The problem at this site on profilin, an actin-binding protein, here from Rhabditomorpha, is how to fit a nanobody's loops against helices that mix aliphatic, aromatic, polar and charged side chains. Burying such a surface means stripping off its water, and the new contacts have to repay that cost. All structures and outcomes here are computed predictions, and none comes from an experiment.

Target sequence: MSGWDAYINTITGASPAIKRAAIVDGTSGAVWARTQDANTFSATEAELKKFVSLFDNLSDVPAQGADLEDVHYIVPRTEENLIFGKKDKSGFFAAKTKSAVLIAVYEGENQVSAQVRASVEKLAKYLESIGY

Starting nanobody: EVQLVESGGGLVQPGGSLRLSCAASDYPLSRYNMGWYRQAPGKGREFVAAINILGTTKYADSVKGRFTISRDNSKNTVYLQMNSLRAEDTAVYYCAARSPSYKTYQYWGQGTQVTVSS

Backbone model:
Amino acid sequence: MSGWDAYINTITGASPAIKRAAIVDGTSGAVWARTQDANTFSATEAELKKFVSLFDNLSDVPAQGADLEDVHYIVPRTEENLIFGKKDKSGFFAAKTKSAVLIAVYEGENQVSAQVRASVEKLAKYLESIGY
Amino acid sequence: EVQLVESGGGLVQPGGSLRLSCAASDYPLSRYNMGWYRQAPGKGREFVAAINILGTTKYADSVKGRFTISRDNSKNTVYLQMNSLRAEDTAVYYCAARSPSYKTYQYWGQGTQVTVSS
């Protein structure tokens, strides 16, 4: 298990609502770690390269939405270094650090989404504090 | 190297409470997953509670509902609040730290004695 896999376990362990997660290179979208086995995060590197590029122009993202794992999400709004998408009763949060993008895919509404956001932001801040 | 110092142990009657503290002065504990372990005479070291860098907690079944682990990053301190103490909680309690990327604890304190006796 790579050291990056431990961070995947950290974020999925923060809430049972977090079903899949990944940490990817902030420029290329290359996968550093992801959930595997029964809950494989299945986005391709081509899809992830497109996805991480959304952070280059956050104001445009709500108009076009975002795709992960061949699923299209509506993006209601963005914030600095944060994109969140919705589809039905599920969604994602993606936070950009200096080097990486941390992605968590979850199921649940309102209070669940707030808890997931808090967990993603805390881990992103931690990764920045250690140089990523 | 992280140096951990436990405090707050002592003698207490059954049903009583103690709060253990674990502090370090030279390194931010906020960067570590923290745990409490205990060891009774003649027994192996046993997991009690853990808190990770996100604040997610885990507890041994034997202490759930009675013990609470918490952390105060501004004081660089981790706490174990122990309520409804029982004779079987008598042990030396150890604070431990590990980087989130490690499976095993890297740093251990010297321990603080907790004795629950009438």
């Amino acid at each position: 298990m790579s050291g990056w896999d431990a961070y995947i376990n950290t974020i999925t362990g923060a809430s049972p609502a977090i079903k899949r997660a990944a940490i990817v290179d902030g420029t290329s979208g290359a996968v550093w770690a992801r959930t595997q086995d029964a809950n494989t995060f299945s986005a391709t590197e081509a899809e992830l390269k497109k996805f991480v590029s959304l952070f280059d122009n956050l104001s445009d993202v709500p108009a076009q939405g975002a795709d992960l794992e061949d699923v299209h999400y509506i993006v209601p709004r963005t914030e600095e270094n944060l994109i969140f998408g919705k589809k039905d009763k599920s969604g994602f949060f993606a936070a950009k650090t200096k080097s990486a993008v941390l992605i968590a895919v979850y199921e649940g509404e309102n209070q669940v989404s707030a808890q997931v956001r808090a967990s993603v932001e805390k881990l992103a801040k931690y990764l920045e504090s250690i140089g990523y | 190297e992280v140096q951990l110092v436990e405090s707050g142990g002592g003698l207490v009657q059954p049903g009583g409470s103690l709060r253990l503290s674990c502090a370090a002065s030279d390194y931010p504990l906020s960067r570590y997953n923290m745990g409490w372990y205990r060891q009774a005479p003649g027994k192996g070291r046993e997991f009690v509670a853990a808190i990770n860098i996100l604040g997610t907690t885990k507890y041994a079944d034997s202490v759930k509902g009675r013990f609470t682990i918490s952390r105060d990053n501004s004081k660089n301190t981790v706490y174990l609040q122990m309520n409804s103490l029982r004779a079987e909680d008598t042990a030396v309690y150890y604070c431990a730290a590990r980087s989130p990327s490690y499976k095993t604890y890297q740093y251990w304190g010297q321990g603080t004695q907790v004795t629950v006796s009438s």

Numbering is sequential along each chain, with no antibody scheme. At the start, the binder's Arg31 (CDR1), Ile53 (CDR2) and Pro100 (CDR3) gather around profilin's Tyr126. Binder Leu54 lies against the target's helices, while Ser101 and Lys103 reach toward profilin's N-terminus. Each mutant is made from the best design so far and compared with it, and every swap is in the binder.

The first mutant is Arg31→Tyr/Tyr102→Ser. Arg31 rests on target Tyr126, makes a backbone hydrogen bond to it, and also bonds to the backbone of target Ser129. Tyr102, in CDR3, has no steady contact. The mutant is a better predicted binder, and both swaps carry forward. Tyr31 keeps both Tyr126 interactions and trades the Ser129 bond for contact with target Ile130. The extra nonpolar contact may help, but so may the change at 102.

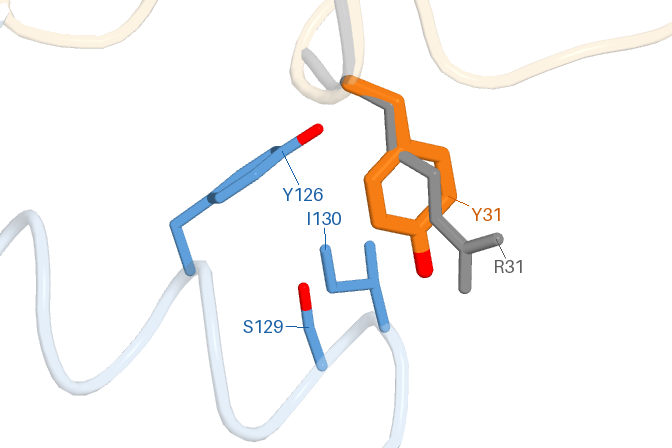
Arg31→Tyr beside target Tyr126, Ser129 and Ile130, with the old side chain gray, the new one orange and target residues blue. The close-ups each come from a single predicted structure, whose polar contacts are dashed; some don't hold up in repeat predictions, and the text doesn't count them.

Tyr31→Arg/Met34→Val/Ser101→Val removes that tyrosine from target Tyr126 and Ile130. Met34, in CDR1, has no steady partner on profilin, and Ser101 touches target Gly3. This combination is predicted to improve binding and becomes the best design so far. Arg31 regains its original contacts, Val34 stays off the target, and Val101 covers profilin's Gly3, Ala6 and Tyr7. Valine's methyl groups plausibly suit this helix face better than a hydroxyl, though that swap is not isolated.

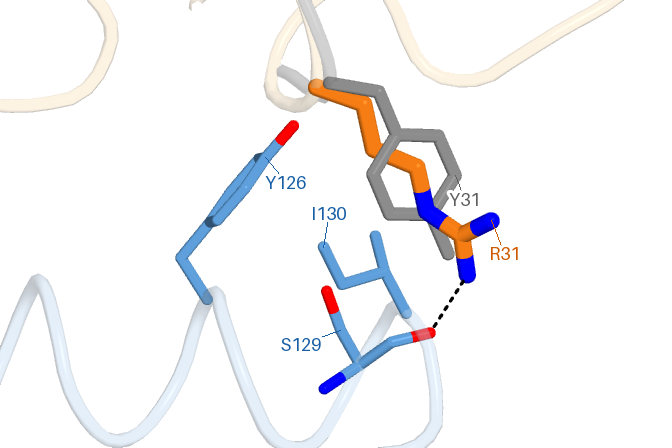
Tyr31→Arg with target Tyr126, Ser129 and Ile130.

In Ser30→Asp/Asn52→His/Leu54→Tyr, the outgoing Ser30 and Asn52 only graze target Tyr126 and Thr10, respectively, whereas Leu54 nestles among target Thr10, Ile11, Lys122 and Leu123. The mutant is predicted to bind far worse. It has no reliable placement on profilin, so new contacts cannot be read. Tyrosine may be too bulky for leucine's niche, although the other swaps could contribute.

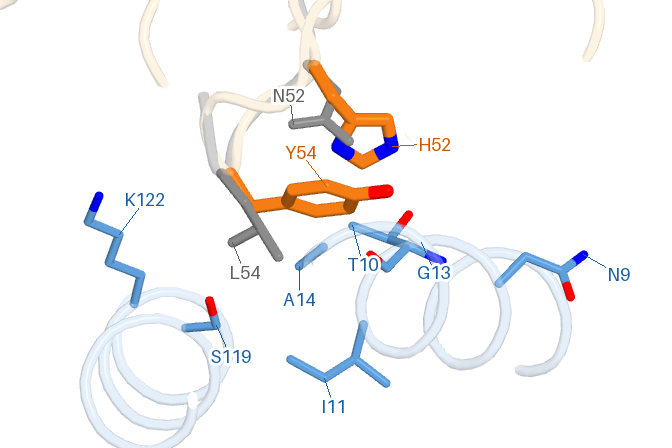
Leu54→Tyr and Asn52→His, overlaid on the earlier design's pose, near target Thr10, Ile11 and Lys122.

Gly55→Asp/Ser99→Thr/Lys103→Glu changes one CDR2 and two CDR3 residues. None has a steady target contact at this stage, although Lys103 touches profilin's Met1 in the starting design. The result is superior by the score, and all three swaps are kept. Asp55 forms a salt bridge with target Lys122, while Thr99 and Glu103 make no lasting contact. Pairing a carboxylate with that lysine is the likeliest explanation, but indirect help from CDR3 remains possible.

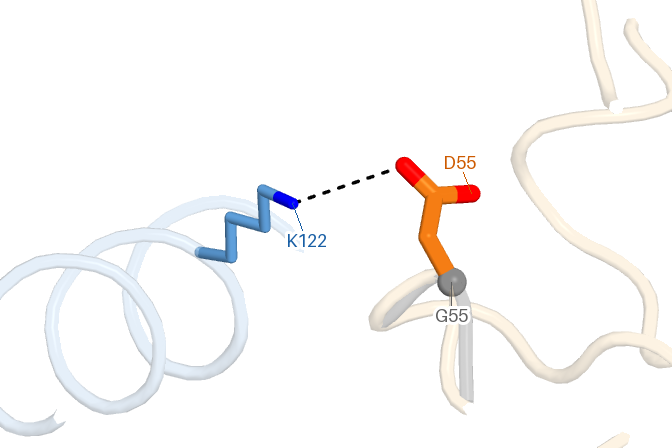
Gly55→Asp with target Lys122.

Next comes Arg31→Trp/Leu54→Glu/Thr56→Gln. Arg31 holds target Tyr126 and Ser129, Leu54 occupies its niche, and Thr56 brushes target Gly13 and Ala14. This is a far poorer predicted binder, and its docking is uncertain. Placing a charge beside profilin's Ile11 and Leu123 is probably costly, though the larger side chains at 31 and 56 may also matter.

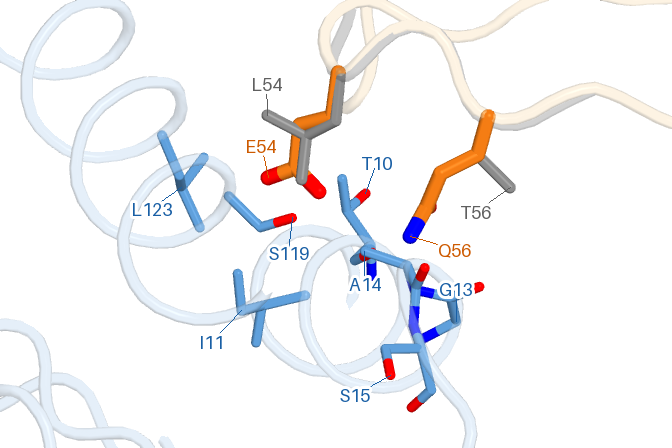
Leu54→Glu and Thr56→Gln, overlaid on the earlier pose, near target Ile11, Gly13, Ala14 and Leu123.

Pro100→Ile/Val101→Leu alters CDR3, where the proline lies against target Tyr7 and Tyr126 and the valine against target Gly3, Ala6 and Tyr7. The pair is expected to hurt binding severely. Ile100 touches Ala6 and Tyr7 but loses Tyr126, and Leu101 retains only Gly3. The loop seems to sit differently, perhaps because it lacks proline's backbone constraint or because the larger side chains fit poorly.

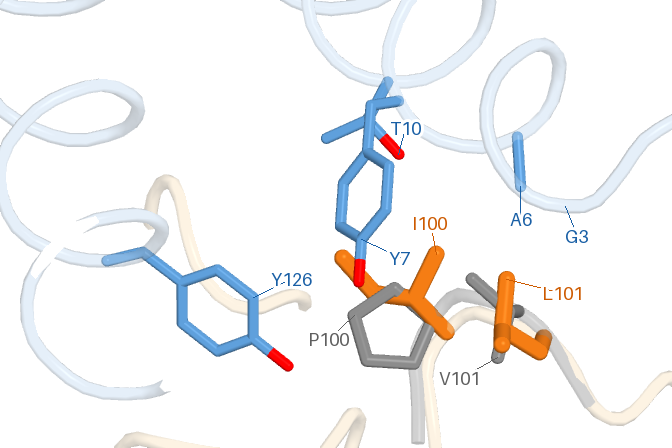
Pro100→Ile and Val101→Leu with target Gly3, Ala6, Tyr7 and Tyr126.

Arg31→Ser/Leu54→Phe/Asp55→Gly replaces the arginine on target Tyr126 and Ser129, the leucine by target Ile11 and Leu123, and the aspartate paired with target Lys122. Predicted binding is far worse, with no dependable model of the complex. Glycine cannot make the salt bridge, serine lacks arginine's reach, and phenylalanine may be the wrong shape despite being hydrophobic. Their shares of the loss cannot be separated.

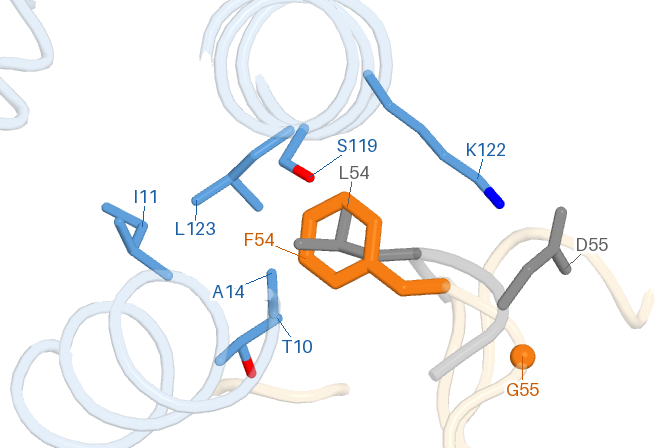
Leu54→Phe and Asp55→Gly with target Thr10, Ile11, Lys122 and Leu123.

Ser30→Trp/Arg31→Leu/Ile53→Tyr centres on profilin's Tyr126, which Ser30 skims and both Arg31 and Ile53 lean on. By the score this mutant is far inferior, and no clear binding orientation emerges. Two new aromatic rings may crowd the target tyrosine, and leucine's side chain cannot replace the hydrogen bond to target Ser129.

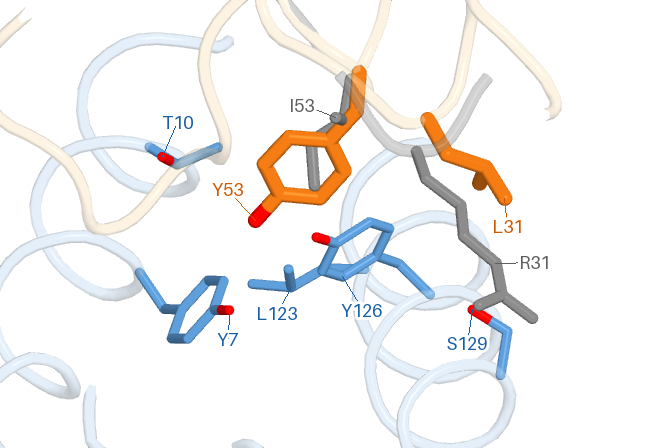
Ile53→Tyr and Arg31→Leu, overlaid on the earlier pose, near target Tyr7, Tyr126 and Ser129.

With Arg31→Lys/Asn52→Ser, the residues replaced are the arginine bonded to target Tyr126 and Ser129 and the asparagine lightly touching target Thr10. The swaps are predicted to impair binding. Lys31 makes the same set of contacts as arginine, and Ser52 has no steady one, so the contacts explain little. Arginine's flat guanidinium group may fit better, or the faint Asn52 contact may count for something.

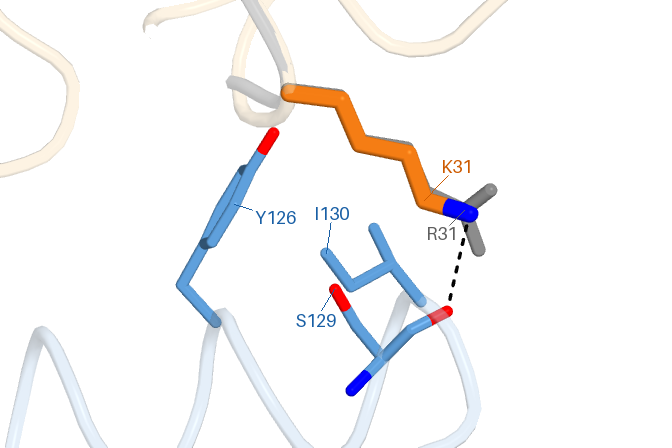
Arg31→Lys with target Tyr126, Ser129 and Ile130.

Asp55→Gly/Thr99→Ser/Val101→Leu involves the partner of target Lys122, a threonine with no steady contact, and the valine on target Gly3, Ala6 and Tyr7. The mutant is a much poorer predicted binder and cannot be placed with confidence. Loss of the salt bridge and an oversized residue at 101 are both reasonable suspects. Each appears in an earlier losing mutant, but never alone.

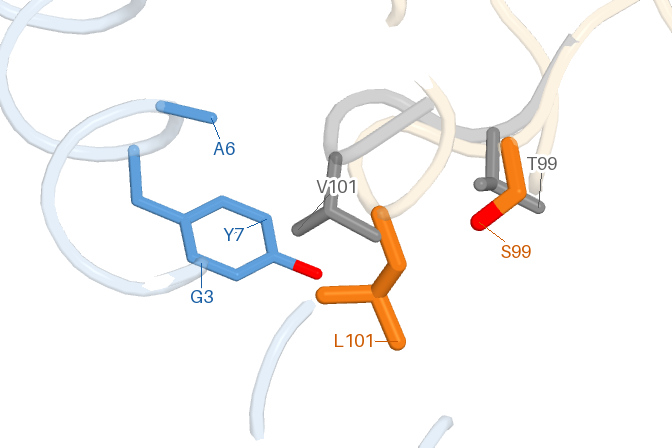
Val101→Leu and Thr99→Ser, overlaid on the earlier pose, near target Gly3, Ala6 and Tyr7.

Ile53→Leu/Leu54→Asp/Asp55→Glu rewrites consecutive CDR2 residues that meet, in order, profilin's Tyr126, its niche around Ile11 and Leu123, and its Lys122. These swaps are expected to hurt greatly, and the bound geometry is unresolved. Those at 53 and 55 preserve chemical character, so suspicion falls mainly on Asp54, whose carboxylate would have to shed water in largely nonpolar surroundings.

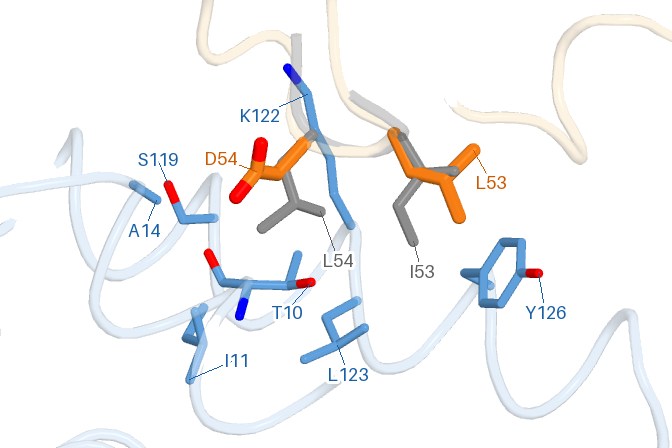
Leu54→Asp and Ile53→Leu, overlaid on the earlier pose, near target Ile11, Lys122, Leu123 and Tyr126.

Pro100→Met is a single swap of the residue touching target Tyr7 and Tyr126. It is predicted to impair binding sharply. Methionine keeps both tyrosines and adds target Thr10 and Leu123, so lost contacts are not the explanation. As with Ile100, the missing proline ring may leave CDR3 less well shaped for the site. Touching more residues need not mean a better fit.

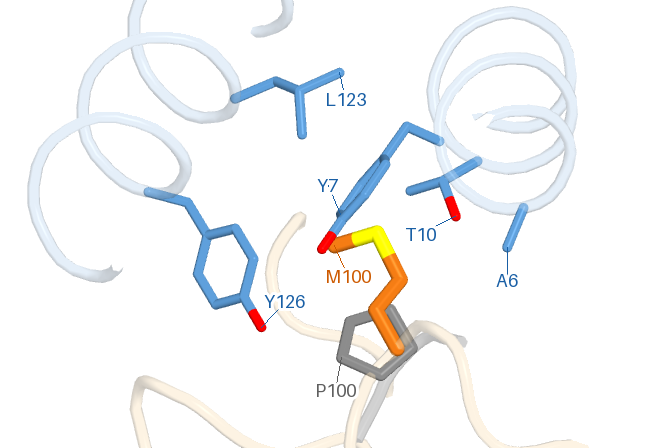
Pro100→Met with target Tyr7, Thr10, Leu123 and Tyr126.

Thr56→Ser removes a methyl group from a CDR2 residue in glancing contact with target Gly13 and Ala14. The mutant is inferior by the score. Serine grazes the same residues, leaving the contacts uninformative. Threonine's branching next to the backbone may help steady the loop.

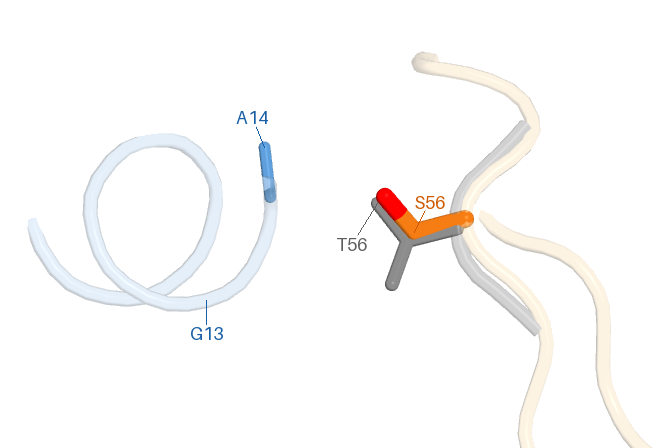
Thr56→Ser with target Gly13 and Ala14.

In Asn52→Gln/Ile53→Val/Pro100→Arg, the old asparagine just reaches target Thr10, the isoleucine meets target Tyr126, and the proline meets target Tyr7 and Tyr126. The mutant is predicted to bind much worse and yields no trustworthy pose. A long, charged residue at 100 is a plausible cause, consistent with the other proline replacements, though the CDR2 swaps may add to the damage.

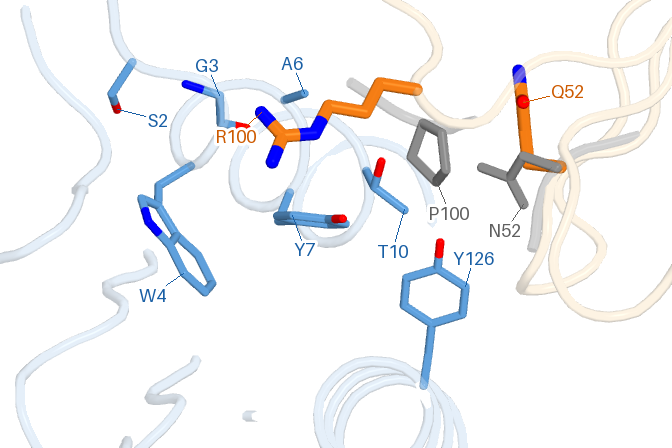
Pro100→Arg and Asn52→Gln, overlaid on the earlier pose, near target Tyr7, Thr10 and Tyr126.

Leu54→Ile moves the branch point of the side chain lying among target Thr10, Ile11, Lys122 and Leu123. This swap is expected to help, and it is carried forward. Isoleucine touches the same residues, so the gain does not come from a new partner. It may fill the niche more snugly or restrain the loop, while keeping leucine's size and hydrophobicity.

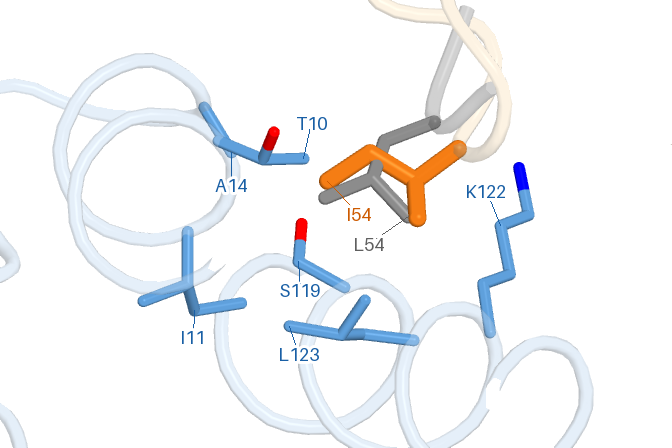
Leu54→Ile with target Thr10, Ile11, Lys122 and Leu123.

Ile54→Ser puts a small hydroxyl-bearing residue in place of the isoleucine in that same niche. The result is a far poorer predicted binder with no convincing bound pose. Serine probably leaves the nonpolar surface uncovered. Since nothing else changes, this is the cleanest evidence that the predicted interface depends on position 54.

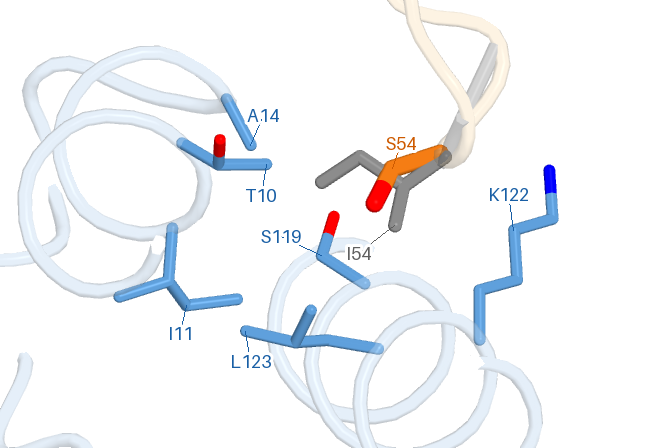
Ile54→Ser, overlaid on the earlier pose, near target Thr10, Ile11, Lys122 and Leu123.

The best design overall is the Leu54→Ile mutant, which is far superior to the starting nanobody by the score and has a confidently predicted interface. Relative to the start it carries Met34→Val/Leu54→Ile/Gly55→Asp/Ser99→Thr/Ser101→Val/Tyr102→Ser/Lys103→Glu.

Final sequence: EVQLVESGGGLVQPGGSLRLSCAASDYPLSRYNVGWYRQAPGKGREFVAAINIIDTTKYADSVKGRFTISRDNSKNTVYLQMNSLRAEDTAVYYCAARTPVSETYQYWGQGTQVTVSS

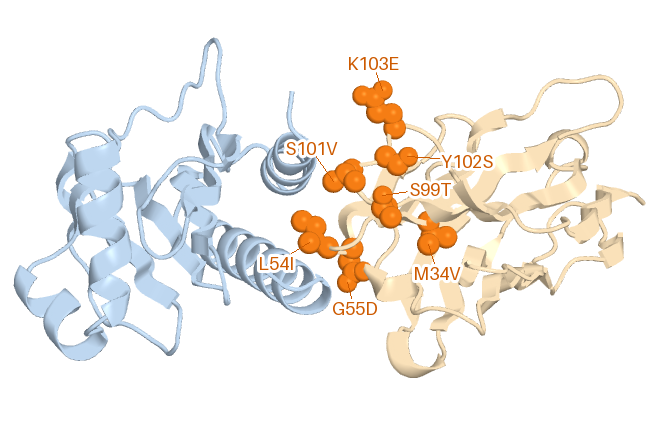
The whole final complex, with profilin pale blue, the binder pale orange and side chains that differ from the start as orange spheres.

For this target, the predictions favor a branched aliphatic side chain at binder position 54, isoleucine ahead of leucine, against profilin's Thr10, Ile11, Lys122 and Leu123. They also favor proline at 100 against target Tyr7 and Tyr126, and threonine over serine at 56. Single swaps support those preferences. With less certainty, because the evidence comes from combined swaps, they favor binder Arg31 and Ile53 on target Tyr126, binder Asp55 paired with target Lys122, and a compact valine at 101 over target Gly3, Ala6 and Tyr7. The swaps at 34, 99, 102 and 103 make no steady contact, and their individual value is unknown.

The predictions argue against serine at 54 and against replacing Pro100, even with a residue that reaches more of the target. Mutants with acidic or aromatic residues at 54, leucine at 101, or aromatic rings at both 30 and 53 also fare badly, though always alongside other swaps. The favored pattern is a closely fitted nonpolar centre, with hydrogen bonds and a salt bridge beside it.